Side-chain replacements in a minibinder against a YopX domain protein

This site on a YopX protein domain-containing protein poses a mixed chemical problem. Its strands and loops carry aliphatic and aromatic side chains among lysines, serines and polar backbone groups, so a binder must cover nonpolar surface without stranding groups that need water or a hydrogen bond partner.

Target sequence: MREIKFRGMGINGEWYYGNISIIKQRIKSMGIDPGSYISNKAGVPFAYKVRPETVGQFTGLKDKNGRDIYEGDILRVWEENEHVPNRDSGGGIIDFDKIEGFSQLGVVDFKSAWFTYETKKHQKEREEDIFAPLDFTNNYEVTGNIYEDSELIKSK

Starting minibinder, 83 residues: MSEKEKELVKEIKKELVALLKKGREYAKKHGIDEFESMASFFMVPQINEFIEKLIRELKISEEEAYDIYEEVLYKAYDEVMSQ

A model of the two together, with the target as the first chain:
Amino acid sequence: MREIKFRGMGINGEWYYGNISIIKQRIKSMGIDPGSYISNKAGVPFAYKVRPETVGQFTGLKDKNGRDIYEGDILRVWEENEHVPNRDSGGGIIDFDKIEGFSQLGVVDFKSAWFTYETKKHQKEREEDIFAPLDFTNNYEVTGNIYEDSELIKSK
Amino acid sequence: MSEKEKELVKEIKKELVALLKKGREYAKKHGIDEFESMASFFMVPQINEFIEKLIRELKISEEEAYDIYEEVLYKAYDEVMSQ
């Protein structure tokens, strides 16, 4: 079973990771205000109020550096160039075909664990948004998130 | 109040008493404010679970669940602080 955990940014700009509690009505007897709260899983008793728009779920996947991938992360996704031999009927190598790799940025959206990225570099007139599921067959690197690093994904 | 409602409220109160005692003990051990430890840190992680249980088992609105939770919590807090 995938670990269920969340993150959120506090009012001080710090990130908190762990369990989410969403309080929708004030608890008058204890003075607990409505809000989104993150508490760590280690049993340390602190529940921190976080900005609700920054709350994101862990995808269950890690990037190439072992960093947890969360909803709202900006991923660098790439594949290396590959040279594949062409062979004759006897198995001899005739030449090599180049399968071009790619490198692009995408935002993790947890609607189906997918992100949007450009499929071709800006050398061509055509650009397309592609939604692809996260899995272990691609190279991923967390490069930022949409709350702190929005300039990374601006098209302007 | 139905027997199912009475049983659920009794169960939740028991769990809240335990949580409040943990918060009180933690505050004493670490020299921090007792009420803050009980209220914000030990209670908050469990609130959603209790509200959802009330809604699901009693087939009531979220607002009604919060009202019941508040009453049970008040009684649990009084029990802990009377000791």

All structures and outcomes described here come from computation, and no affinity has been measured. The starting binder meets the target through helices 2 and 3. Each step modifies the parent sequence, meaning the best design so far, and is compared with it. Replacements are always in the binder.

Step 1. F41L with I47Y is predicted to impair binding. In the parent sequence, F41 rests on target F46 and I47 on target I23, whereas the variant has no reliable placement. Leucine gives up an aromatic pairing and tyrosine may crowd an aliphatic contact, but their effects cannot be separated. Neither is kept.

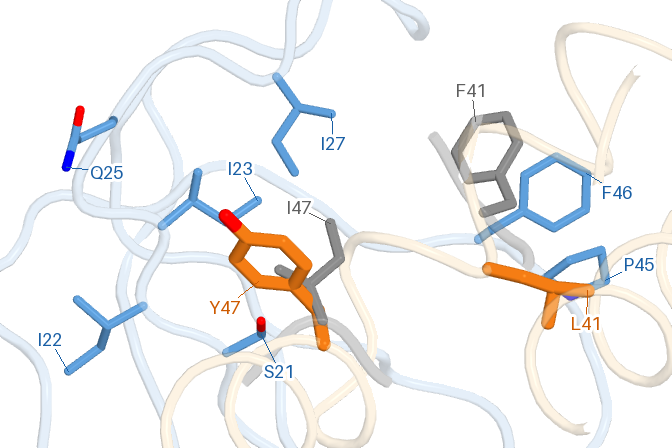
Binder replacements I47Y and F41L, with old side chains in gray, new ones in orange and target residues, including I23 and F46, in blue. The close-ups each come from a single predicted structure, whose polar contacts are dashed; the text follows the consensus of the predictions, so the two can differ.

Step 2. With E62I, predicted affinity decreases sharply. Binder E62 lies against target K24 and forms a salt bridge with it, which isoleucine cannot do. The variant's binding mode is uncertain, but losing this charge pair is a plausible cause. E62 stays.

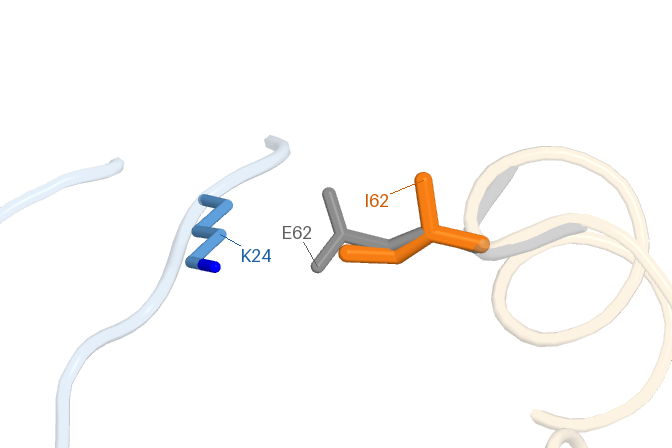
E62I beside target K24, with the variant superimposed on the parent pose.

Step 3. S40V and I47W make the design much less likely to bind, by the model. Binder S40 only grazes target A47, while I47 sits against target I23. No dependable complex emerges. Tryptophan may be too bulky for the isoleucine's place, although valine, a weak helix former, could also contribute. Both are dropped.

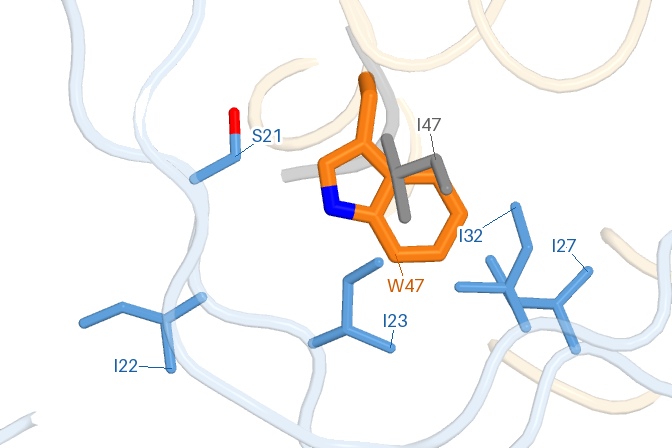
I47W among target I22, I23, I27 and I32.

Step 4. N48K is predicted to be severely damaging. Binder N48 contacts target S21 and I22 and hydrogen bonds to the I22 backbone. The variant cannot be positioned with confidence; a long, positively charged side chain may fit poorly so close to this strand. The parent sequence stands.

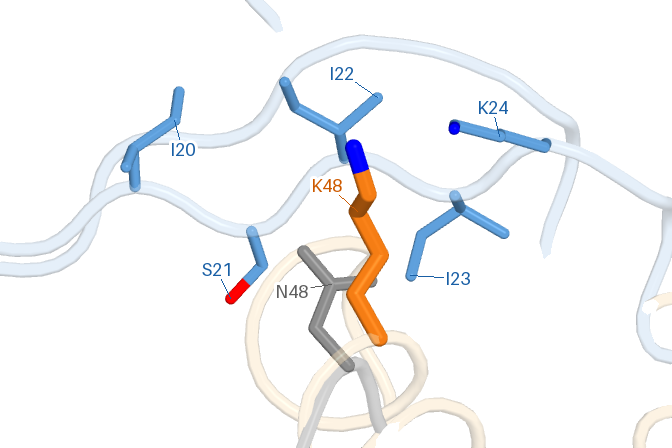
N48K near target S21, I22 and I23, with the variant overlaid on the parent pose.

Step 5. Together, F41L, Y66L and Y69W are expected to hurt binding greatly. Binder Y66 hydrogen bonds to the backbone of target K24 and lies along target K24, Q25 and I27. Binder Y69 also covers I27, and F41 meets target F46. Leucine lacks tyrosine's ring and hydroxyl, which may matter, but the new arrangement is unresolved and no single cause can be assigned. The set is discarded.

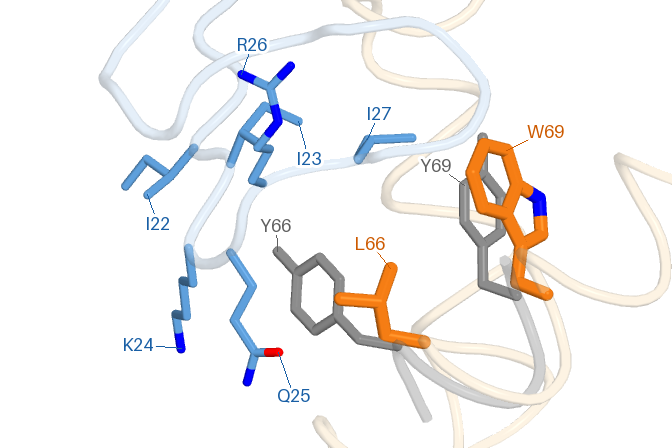
Y66L and Y69W alongside target K24, Q25 and I27.

Step 6. For S40V, E62D and Y66T combined, predicted affinity decreases. Binder S40 has little contact to lose, but E62 and Y66 both hold target K24. Aspartate keeps the charge with less reach, and threonine's hydroxyl sits much closer to the helix than tyrosine's. Both may fall short, although no trustworthy structure shows this. None is retained.

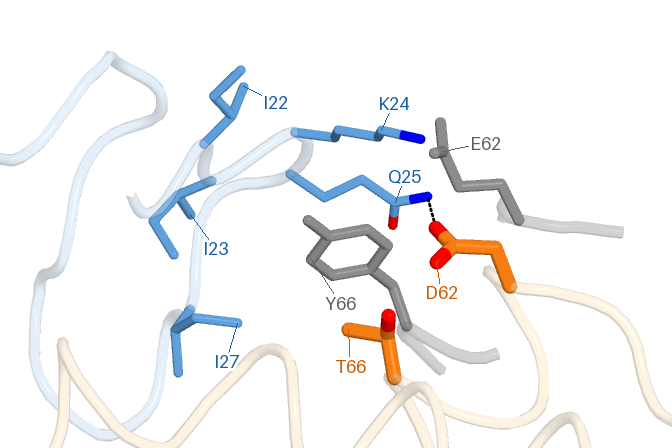
Y66T and E62D with target K24, Q25 and I27.

Step 7. A39E, I47L and Y66W are predicted to impair binding severely. The original residues touch target M30, target I23 and the loop around target K24, respectively, and the variant's contacts are uncertain. A charge beside methionine, altered branching and a lost tyrosine hydroxyl are all possible costs. The parent sequence is unchanged.

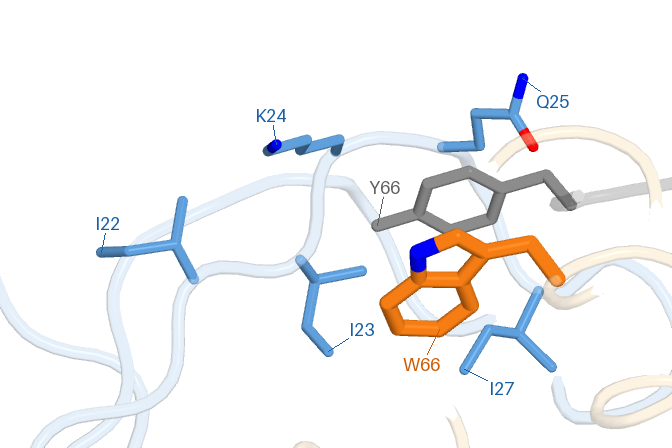
Y66W next to target K24, Q25 and I27.

Step 8. With F35Y and F42M, the design is less likely to bind, by the model. Binder F35 leans on target M30, whereas F42 only brushes target P45. An added hydroxyl might suit the methionine surface poorly, but without a credible pose the contacts do not settle the matter. Both phenylalanines stay.

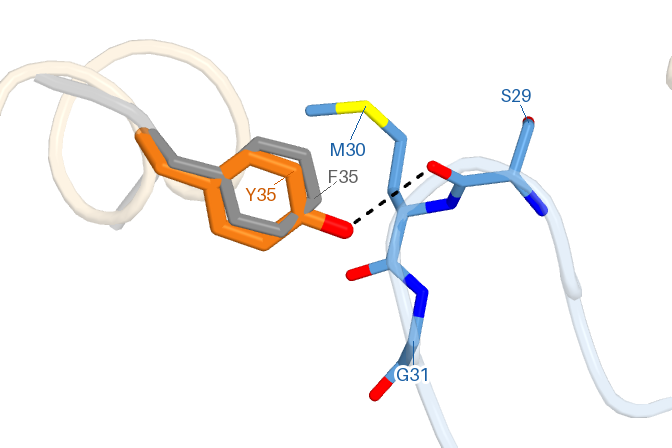
F35Y by target S29, M30 and G31.

Step 9. F41R is predicted to improve binding. Like phenylalanine, arginine lies against target F46, but it also contacts target V44 and hydrogen bonds to that residue's backbone. Its hydrocarbon stem and polar tip probably suit a loop offering both a ring and backbone carbonyls. Elsewhere, binder L20 and M38 gain contact with target M30, and binder E36 with target F46, while binder E70 loses its packing against target S29. F41R enters the parent sequence.

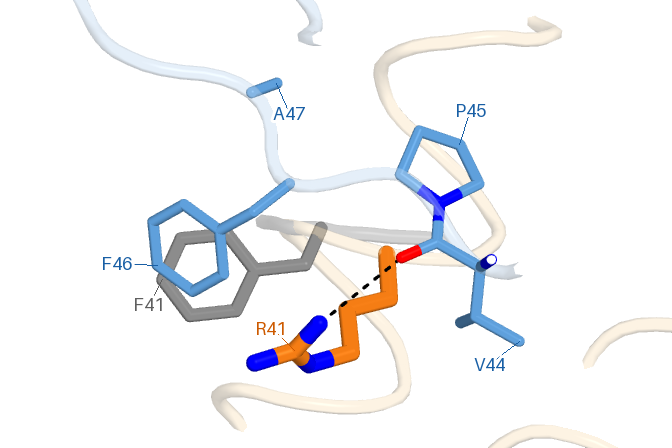
F41R with target V44, P45, F46 and A47.

Step 10. M38E, R41Q and P45A are expected to hurt binding. Binder residue 38 leaves target M30 and merely skims target F46. Q41 forms a main-chain hydrogen bond with target A47 but loses arginine's hold on target V44 and F46. Binder P45 touches target S39, P45 and A47, of which alanine keeps only P45. Binder Y26 and F42 now reach target F46, but binder L20, E36 and A39 lose contacts. The losses apparently outweigh the gains, and the set is rejected.

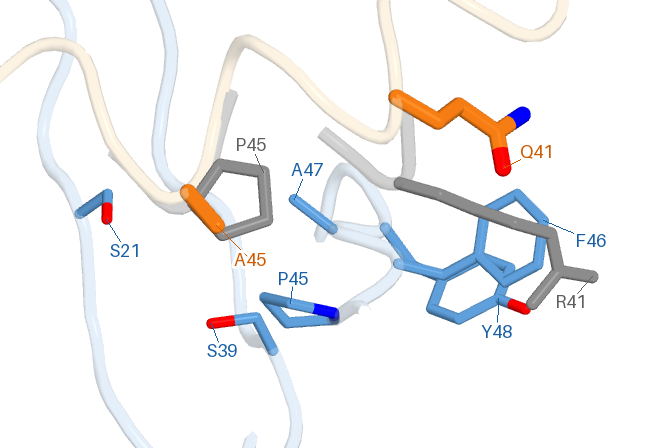
R41Q and P45A near target S39, P45, F46 and A47, with the parent binder overlaid on the new pose.

Step 11. Y69K with E70R lowers predicted affinity steeply. Both original residues rest on target I27, and E70 also hydrogen bonds to the backbone of target K28 and S29 and to the S29 side chain. The variant has no well-defined placement. Arginine cannot accept hydrogen bonds as a carboxylate does, and two new positive charges near target K28 may be repelled. Neither replacement is adopted.

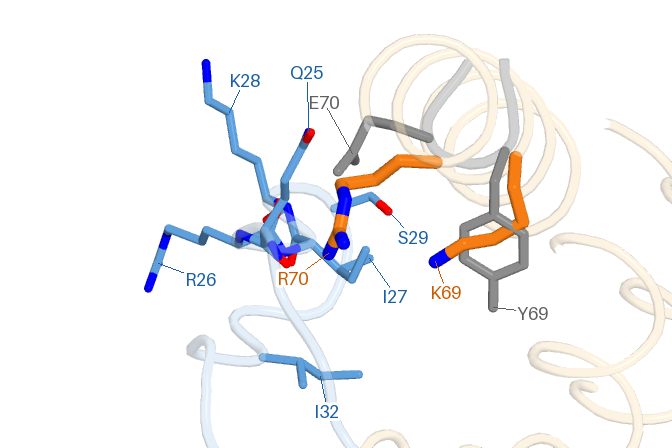
E70R and Y69K near target I27, K28 and S29, with the variant superimposed on the parent pose.

Step 12. The combination E34A, S40R and N48P is predicted to be advantageous. Binder residue 34 has no persistent target contact in either form. R40 keeps serine's contact with target F46 and its main-chain hydrogen bond with target A47, and adds a side-chain bond to the A47 backbone. P48 gives up the bond to target I22 and settles against target S21 and I23, suggesting that this bond is dispensable here. Binder R41 gains contact with target P45 and binder Y66 with target I23, while binder Y74 leaves target S29. Their separate contributions are unknown, and all three replacements carry forward.

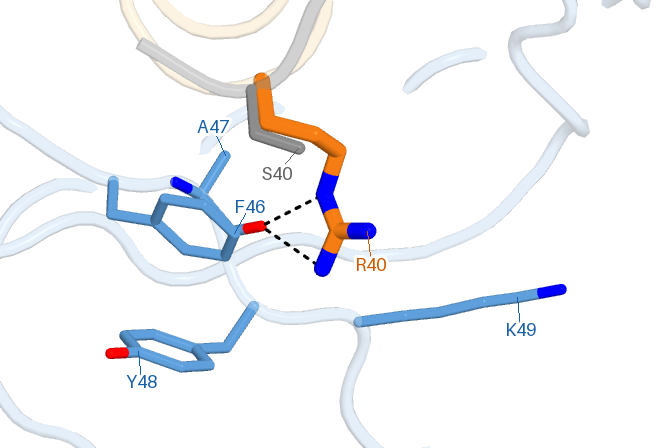
S40R beside target F46, A47, Y48 and K49.

Step 13. With M43I and V44I, predicted affinity increases. Binder M43 scarcely reaches target M30 and I32, whereas I43 sits against M30. Binder I44 retains valine's contacts with target I32, Y37 and A47 and extends to I23, although its backbone bond to target S21 disappears. Binder M38 and A39 lose packing on target M30, as does P48 on target I23, while Y74 regains target S29. Better filling of the nonpolar patch may explain the gain, and both replacements are kept.

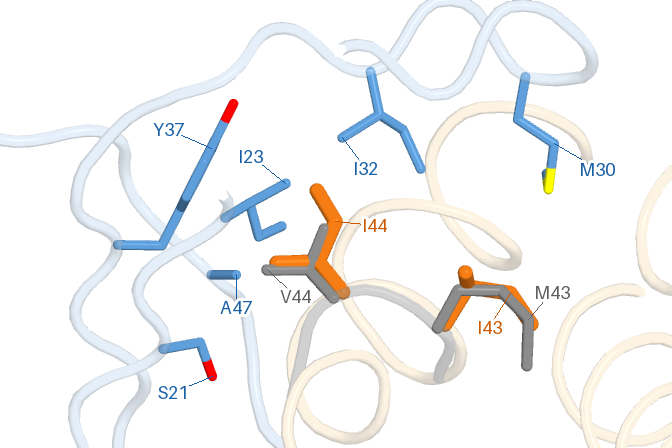
V44I and M43I among target I23, M30, I32, Y37 and A47.

Step 14. I44F, Y66E and Y74Q leave the design far less likely to bind, by the model. No convincing complex is obtained. Phenylalanine may overfill the space binder I44 occupies between target I23, I32, Y37 and A47. Glutamate cannot reproduce the ring packing or hydrogen bond donation of binder Y66, and Y74Q removes a ring from target S29. All three are set aside.

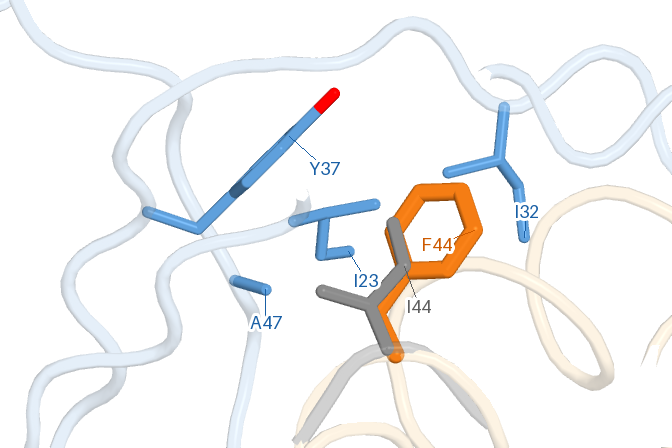
I44F amid target I23, I32, Y37 and A47, with the variant overlaid on the parent pose.

Step 15. L20I is predicted to be tolerated, with binding essentially unchanged. Binder L20 touches target M30, while I20 makes no lasting contact. Binder I43 also loses M30, but the I44 backbone gains a hydrogen bond to target S21. These changes may offset each other, or the leucine contact may be minor. The parent sequence keeps L20.

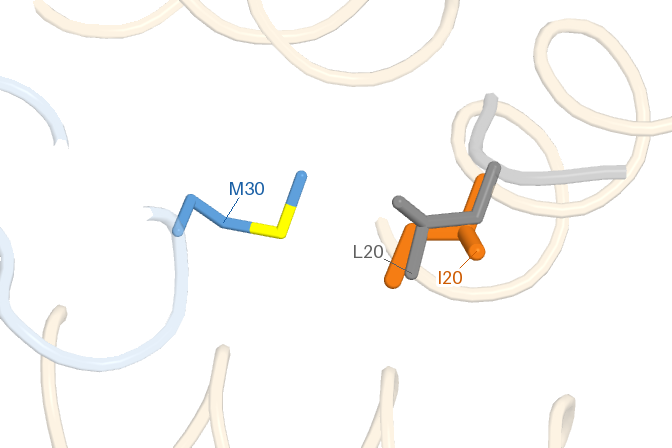
L20I and target M30.

Step 16. A39S, E63F and Y66F are predicted to be highly damaging. Binder A39 is in marginal contact with target M30 and I32, as is E63 with target Q25. Y66F keeps the ring but removes the hydroxyl able to bond to the backbone of target K24. That loss is a reasonable suspect, though the pose is uncertain and the other replacements may contribute. None carries forward.

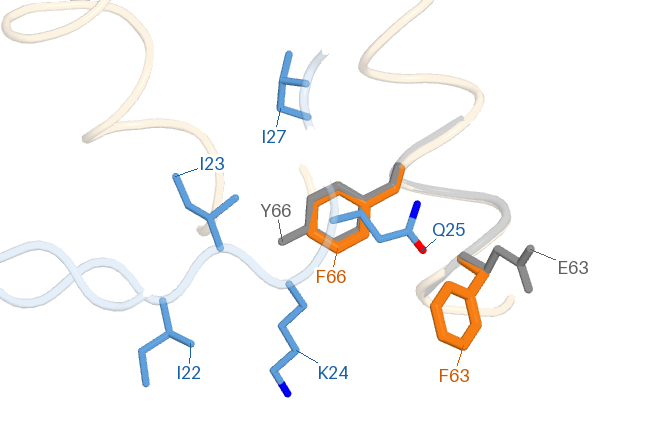
Y66F and E63F near target K24, Q25 and I27, with the variant superimposed on the parent pose.

Step 17. F35W with R40M is predicted to impair binding. W35 loses phenylalanine's contact with target M30. M40 touches target I32 but gives up target F46 and the hydrogen bonds to target A47. Binder I47 gains target I27, yet binder E36 leaves target F46, and R41 loses its contact with target V44 and its bond to the backbone of target P45. A looser hold on both loops probably explains the result, and neither replacement is kept.

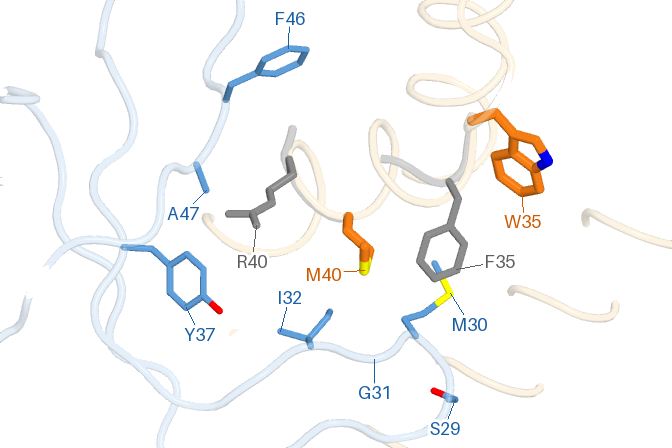
R40M and F35W with target M30, I32, F46 and A47.

The best design overall is that of step 13, which carries E34A, S40R, F41R, M43I, V44I and N48P. By the model, it is far more likely to bind than the starting design, and its interface is predicted with confidence.

Final sequence: MSEKEKELVKEIKKELVALLKKGREYAKKHGIDAFESMARRFIIPQIPEFIEKLIRELKISEEEAYDIYEEVLYKAYDEVMSQ

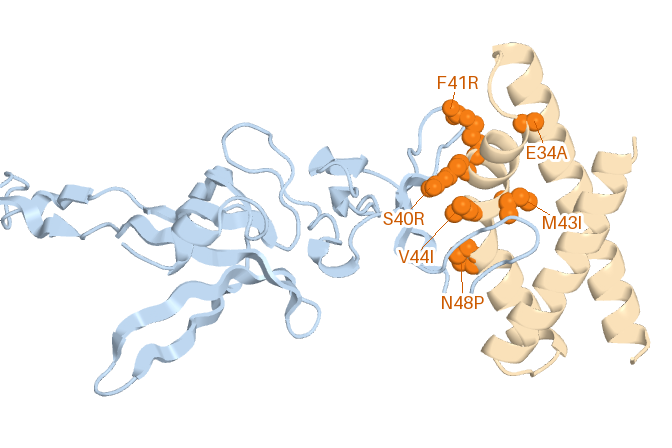
The whole final complex, with the target in pale blue, the binder in pale orange and side chains that differ from the start as orange spheres.

The predictions favor a binder with a nonpolar center and polar anchors on either side. On helix 2, medium-sized aliphatic residues suit the center: I43 on target M30, I44 among target I23, I32, Y37 and A47, and I47 on target I23. Compact prolines fit at binder positions 45 and 48, while binder F35, L73 and Y77 further enclose target M30. Arginines at binder positions 40 and 41 cover target F46 and donate hydrogen bonds to the neighboring backbone, though only the benefit of R41 is isolated. On helix 3, the model favors E62 for its salt bridge to target K24, Y66 and Y69 for covering target I27, Y66 also for its bond to the K24 backbone, and E70 for accepting hydrogen bonds from target K28 and S29.

The clearest things to avoid are isoleucine in place of the acid at binder position 62 and lysine at 48. On weaker evidence from combined replacements, the predictions also disfavor aromatic bulk at 44 or 47, larger side chains at 35, loss of tyrosine at 66, and positive charges at 69 and 70.